# Antibody substitutions against a Clostridioides acyl carrier protein

Target, an acyl carrier protein from Clostridioides: MSIEEDLHEYILLLMRDILNSHNLIIENTLKISDYGMDSLDYINLITKIEDCYCIELPDEILIDIYKITIDDIFKKVLECINNKL

Starting antibody Fv, numbered sequentially along each chain: VH: QVQLQESGGGLVQPRGSLKLSCAASGFDFRAYHMNWVRQAPGKGLEWVARIRLEPSNYATYYADSVRDRFTISRDDSQSMLYLQMNNLKTEDTGIYYCVRTSPLGMSAYWGQGTTLTVSS VL: DIQLTQSPSSLAVSAGEKVTMNCKSSQNLVDDWSGFNLLAWYRQKPGQSPKLLIYWASRRASGVPDRFTGSGSGTDFTLTISSVQAEDLAVYYCKQEGYVSTFGGGTKLEIK

All structures and binding changes here are computational predictions, not measurements.

## Candidate 1

Heavy-chain L53R + light-chain E97D + G98D is predicted to be severely detrimental to binding. In the parent, heavy-chain Leu53 packs against target Glu9 and makes a backbone hydrogen bond to it, while both light-chain residues only graze target Met1. The candidate has no reliable modelled pose, so the cause is unclear.

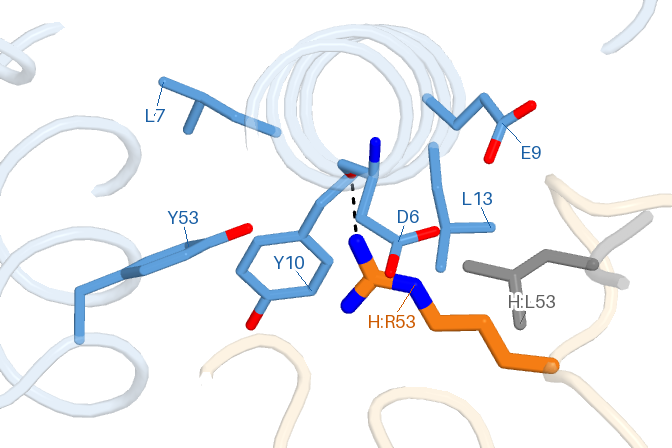
Heavy-chain L53R near target Glu9, Tyr10 and Leu13, with the old side chain gray, the new one orange and target residues blue. Here and below, any dashes link polar atoms that lie close in one sampled model; the description keeps to bonds found in a majority of the models.

## Candidate 2

With light-chain F36T, predicted binding goes up. Phe36, in CDR-L1, lies against target Ile3, Leu78 and Asn82; the smaller threonine meets target Leu85 instead, and heavy-chain Leu104 loses target Ile81. These contacts do not readily explain the gain, though the ring is evidently dispensable. This becomes the parent.

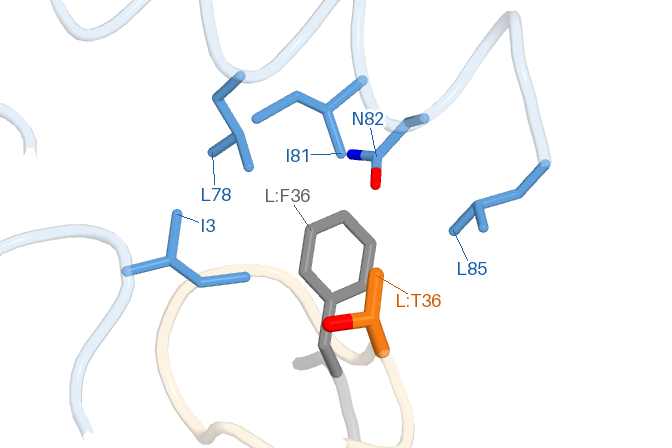
Light-chain F36T with target Ile3, Leu78, Asn82 and Leu85.

## Candidate 3

Once light-chain R59K is introduced, the antibody is predicted to bind about as well as before. Arg59, in CDR-L2, packs against target Lys84 and hydrogen-bonds to its backbone, despite their like charges. Lysine rests on target Leu85 instead, perhaps giving up attraction and repulsion together. The parent stays.

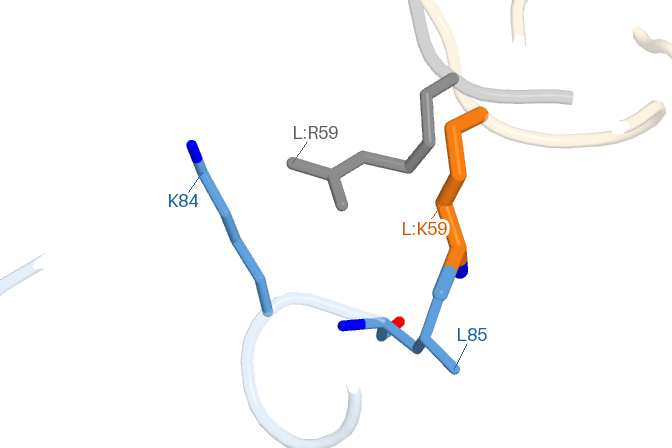
Light-chain R59K with target Lys84 and Leu85.

## Candidate 4

The expected effect of light-chain W33F on affinity is detrimental. Trp33, in CDR-L1, covers target Ile3, Glu4, Phe74 and Leu78, and phenylalanine keeps all but Ile3. New light-chain contacts with target Met1, Asn82 and Leu85 do not compensate, suggesting that this largely hydrophobic patch needs the broader indole. Tryptophan is retained.

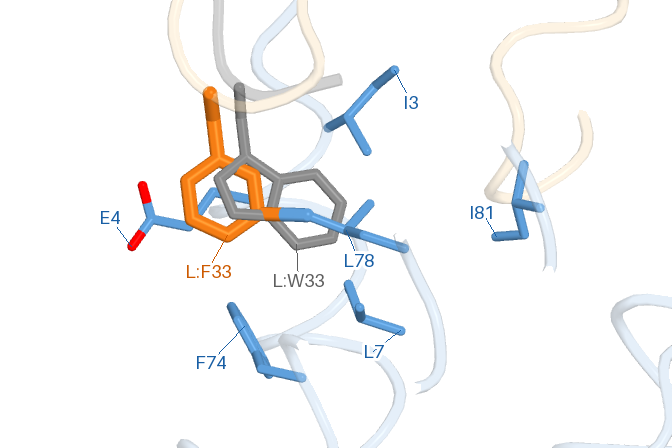
Light-chain W33F with target Ile3, Glu4, Phe74 and Leu78.

## Candidate 5

Heavy-chain S102I + G105S + light-chain R59K probably makes a better binder, by prediction. In CDR-H3, Ser102 has no stable target contact, whereas isoleucine packs against target Cys52 and Tyr53. Neighbouring Pro103 trades target Cys52 for Asp6 and gains a backbone hydrogen bond to target Tyr53. Ser105, like the glycine, only brushes target Met1.

Light-chain Lys59 now hydrogen-bonds to the backbone of target Asn82 and Lys84. The added hydrophobic packing is a plausible source of the gain, since R59K alone was neutral, but it is not isolated here. All three substitutions carry forward.

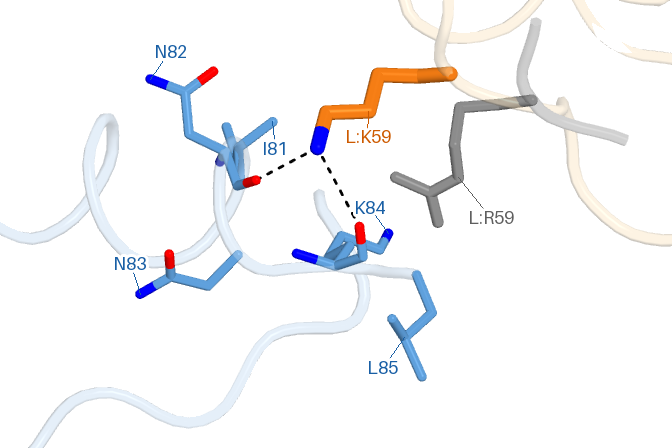
Light-chain R59K with target Asn82, Lys84 and Leu85.

## Candidate 6

Applied to this parent, heavy-chain M106I is predicted to benefit binding. Both side chains pack against target Tyr53 and Ile81, and light-chain Trp33 loses target Leu78, so no added contact accounts for it. The stiffer, β-branched isoleucine may cover the same surface at a lower cost in flexibility. This is the new parent.

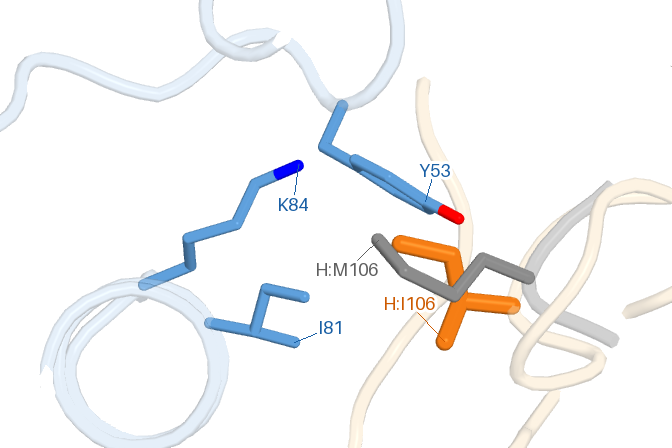
Heavy-chain M106I with target Tyr53 and Ile81.

## Candidate 7

Predicted binding falls sharply with heavy-chain L53Y. The tyrosine, in CDR-H2, still packs on target Glu9, reaches Leu13 and hydrogen-bonds to the backbone of Tyr10. However, leucine's backbone bond to Glu9 disappears, along with heavy-chain His33's hydrogen bond to Glu9 and Arg52's packing on target Glu5 and Glu9. The ring seems to disturb the network around Glu9, and leucine stays.

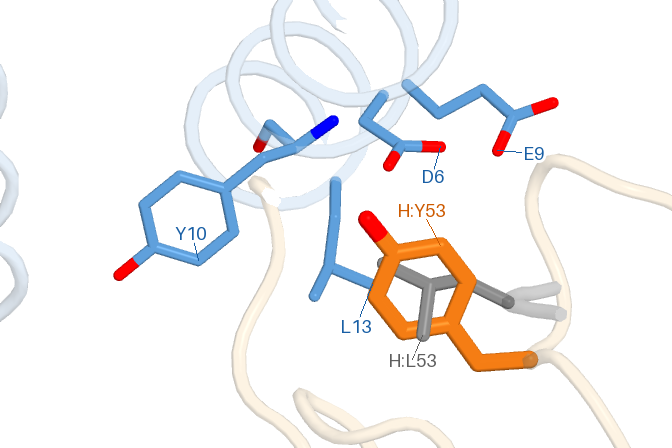
Heavy-chain L53Y with target Glu9, Tyr10 and Leu13.

## Candidate 8

With heavy-chain L104I, the antibody becomes a weaker binder in the model. Isoleucine keeps leucine's packing on target Ile3, Leu7 and Tyr53 and its backbone hydrogen bond to Asp6, and even adds Ile81. Elsewhere, despite some new packing, heavy-chain Arg52 loses its salt bridge to target Asp6, and Ile102 loses target Cys52. The changed shape may shift the neighbouring loops. The parent stands.

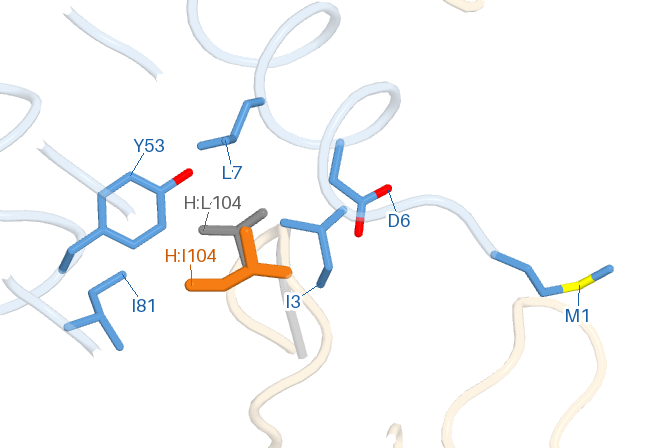
Heavy-chain L104I with target Ile3, Asp6, Leu7, Tyr53 and Ile81.

## Candidate 9

The predicted effect on affinity of heavy-chain I102Y is unfavourable. Isoleucine sits against target Cys52 and Tyr53, but tyrosine scarcely reaches Cys52. Heavy-chain Pro103 also loses its backbone bond to target Tyr53, and Ile106 loses target Ile81. The ring probably fits poorly and displaces CDR-H3, so isoleucine is kept.

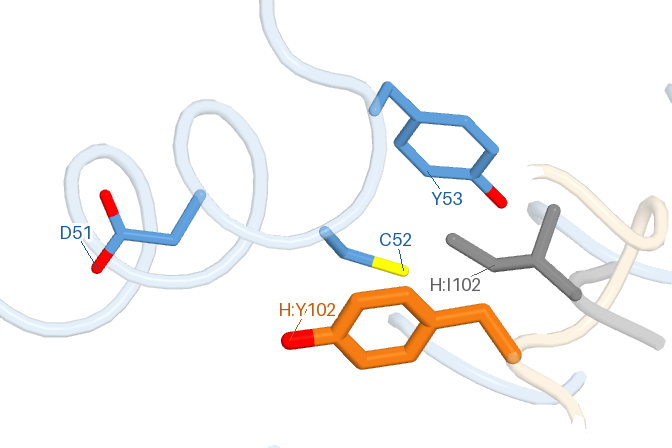
Heavy-chain I102Y with target Cys52 and Tyr53.

## Candidate 10

Heavy-chain R30G + L104Y + light-chain G98N is predicted to give a much worse binder. Glycine removes the CDR-H1 salt bridge to target Asp17. Tyr104 leaves target Leu7 and Tyr53 for Met1, Ser2 and Asp6, keeping Ile3, and heavy-chain Ile102 and Pro103 also lose target Tyr53. Light-chain Asn98 remains marginal. Either heavy-chain substitution could be costly, and none of the three is kept.

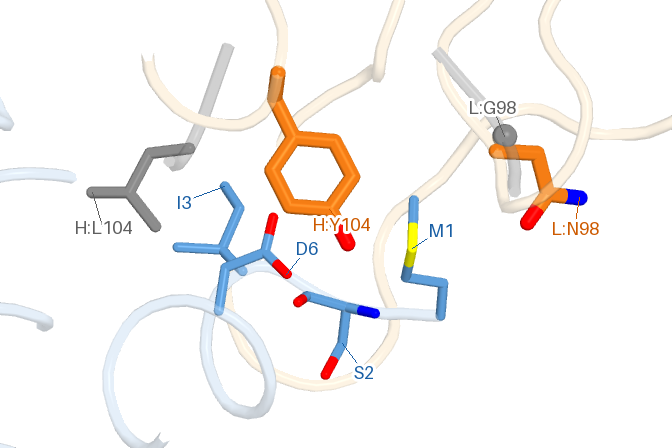
Heavy-chain L104Y + light-chain G98N with target Met1, Ser2, Ile3 and Asp6, the parent laid onto the new pose.

## Candidate 11

Heavy-chain E54I is predicted to be roughly neutral for binding. Glu54, in CDR-H2, forms a salt bridge with target Arg16, while isoleucine merely skims target Leu13. The ion pair apparently contributes little, as is common when water competes for the charges. The parent is unchanged.

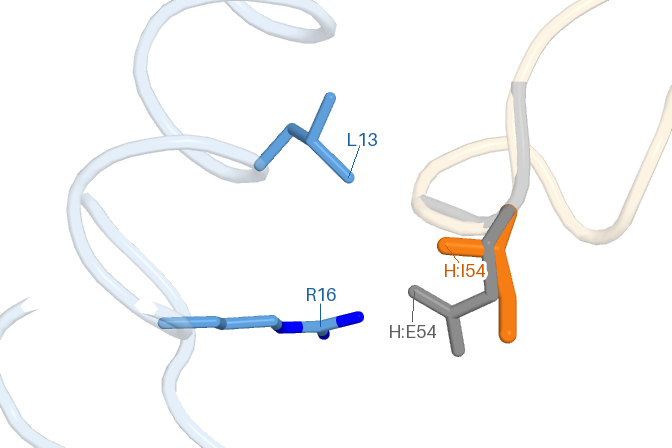
Heavy-chain E54I with target Leu13 and Arg16.

## Candidate 12

Under heavy-chain L53A + S56H + light-chain Y55V, predicted binding drops steeply. The parent's Leu53 and Ser56 both pack against and hydrogen-bond to target Glu9, whereas framework Tyr55 lies at the fringe of target Ile81 and Lys84. Disruption around Glu9 is plausible, but no trustworthy pose emerges to support that. The candidate is dropped.

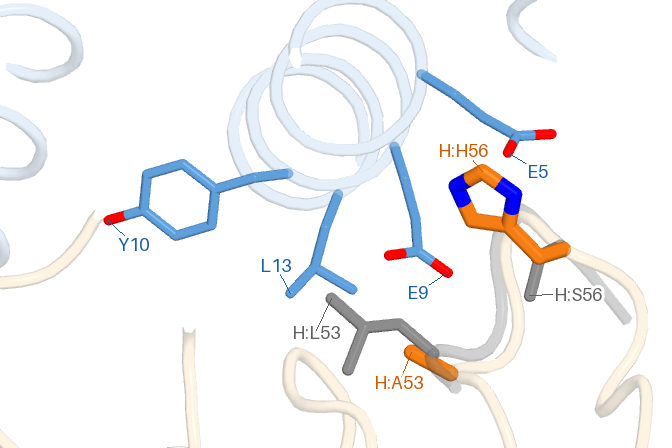
Heavy-chain S56H + L53A with target Glu5, Glu9, Tyr10 and Leu13, the candidate laid onto the parent's pose.

## Candidate 13

Once heavy-chain L104F + light-chain Y55I + Y99H is introduced, the modelled binding is far weaker. Phe104 keeps leucine's packing partners and adds target Ile81, but loses the backbone bond to target Asp6. Heavy-chain Pro103 loses target Tyr10 and Tyr53.

Light-chain Ile55 picks up target Leu85, and His99 preserves tyrosine's Met1 contact and hydrogen bond to target Glu5, though not its packing on Glu5. Crowding in CDR-H3 may contribute, but the effects cannot be separated. The parent remains.

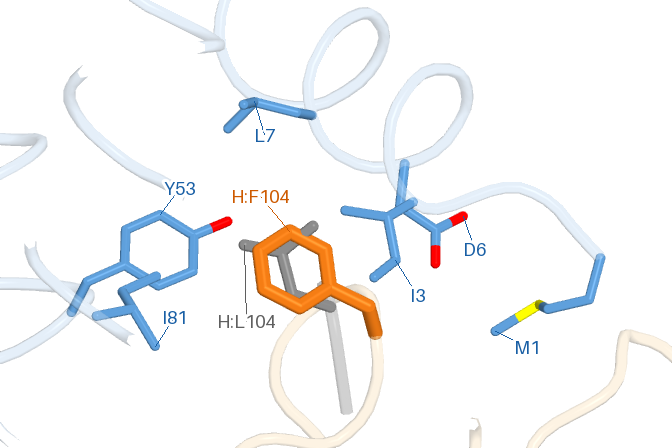
Heavy-chain L104F with target Ile3, Asp6, Leu7, Tyr53 and Ile81.

## Candidate 14

For heavy-chain L53F, the expected effect on affinity is strongly detrimental. Phenylalanine packs on target Glu9 and Tyr10, but the backbone bond to Glu9 goes, as do the same heavy-chain His33 and Arg52 contacts lost with tyrosine. That points to the ring's bulk rather than tyrosine's hydroxyl. Leucine is retained.

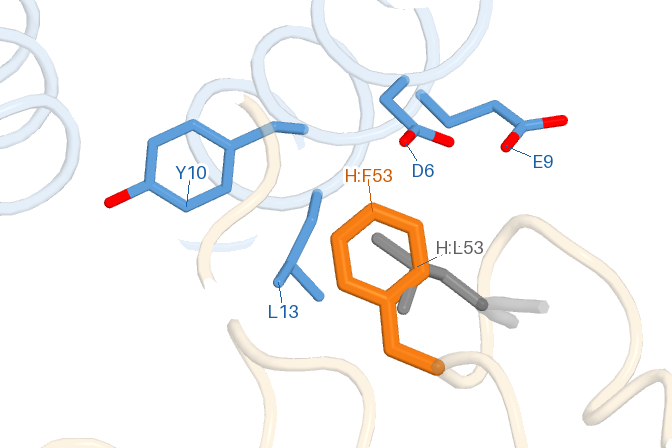
Heavy-chain L53F with target Glu9, Tyr10 and Leu13.

## Candidate 15

Heavy-chain L53K + L104W + light-chain S34F probably binds much worse, according to the model. It replaces both leucines and puts a ring where the small Ser34 meets target Ile3 and Leu78. Overcrowding is conceivable, but the pose is too uncertain to interpret. Nothing carries forward.

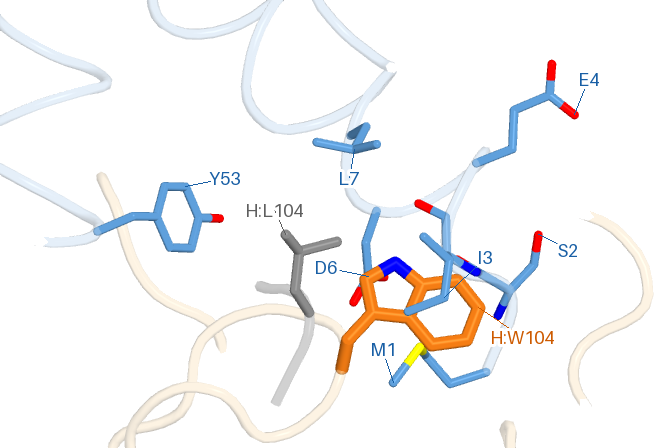
Heavy-chain L104W with target Ile3, Asp6, Leu7 and Tyr53, the candidate laid onto the parent's pose.

## Candidate 16

Heavy-chain L104Y + light-chain S34G + W56Y is predicted to harm binding greatly. Tyr104 stays on target Ile3, Leu7 and Tyr53 but packs against Asp6 without the backbone bond, and heavy-chain Ile102 and Pro103 again lose target Tyr53.

Light-chain Gly34 gives up target Ile3 and Leu78. Of Trp56's target partners, Ile3, Leu78, Ile81 and Asn82, tyrosine keeps only Ile81. Both chains thus lose hydrophobic contacts, which likely outweighs the scattered gains, and the parent is kept.

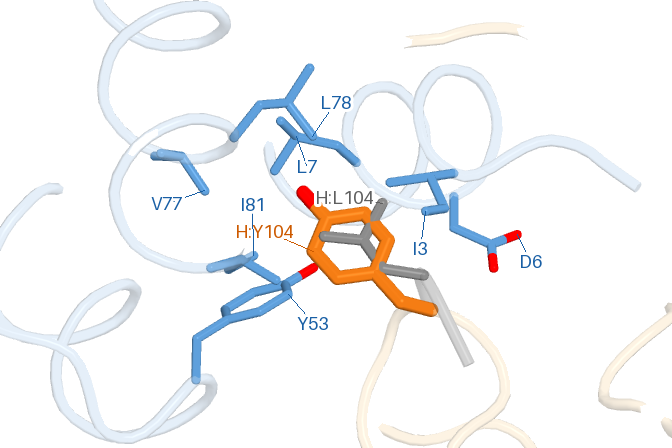
Heavy-chain L104Y with target Ile3, Asp6, Leu7 and Tyr53.

## The final design and what the target wants

The best design is candidate 6, carrying heavy-chain S102I + G105S + M106I and light-chain F36T + R59K. It is predicted to bind far better than the starting antibody, with a confidently modelled interface.

Final sequence: VH: QVQLQESGGGLVQPRGSLKLSCAASGFDFRAYHMNWVRQAPGKGLEWVARIRLEPSNYATYYADSVRDRFTISRDDSQSMLYLQMNNLKTEDTGIYYCVRTIPLSISAYWGQGTTLTVSS VL: DIQLTQSPSSLAVSAGEKVTMNCKSSQNLVDDWSGTNLLAWYRQKPGQSPKLLIYWASKRASGVPDRFTGSGSGTDFTLTISSVQAEDLAVYYCKQEGYVSTFGGGTKLEIK

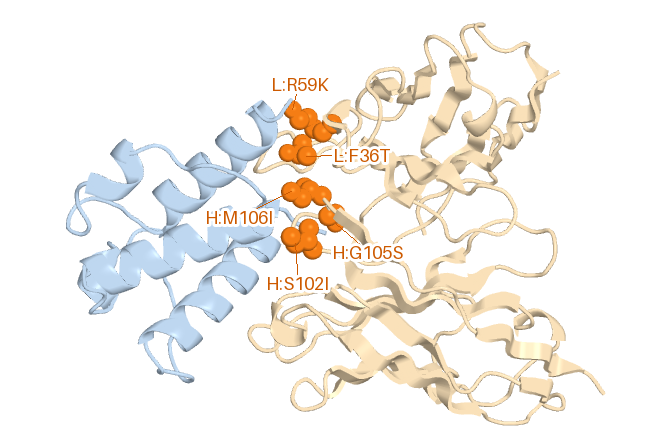
The final complex, with the target pale blue, the antibody pale orange and substituted side chains as orange spheres.

The predictions favour an intact polar network around target Asp6 and Glu9, supplied by heavy-chain His33, Arg52, Ser56 and the backbone of Leu53. Aromatic rings at heavy-chain 53 are best avoided. The salt bridge to target Arg16 looks optional, while the one to Asp17 is never tested alone.

Against target Leu7, Cys52, Tyr53 and Ile81, they favour medium-sized aliphatic side chains in CDR-H3: isoleucine at 102 and 106, and leucine at 104, beside Pro103. Shape matters, since even isoleucine at 104 is predicted to weaken binding. Tyrosine at 102 fares poorly, as does every combination with a ring at 104.

Around target Ile3, Phe74 and Leu78, they favour tryptophan at light-chain 33 and, less certainly, at 56. Light-chain 36 does better with a small threonine than with phenylalanine, and light-chain 59 accepts either arginine or lysine beside the target's C-terminus.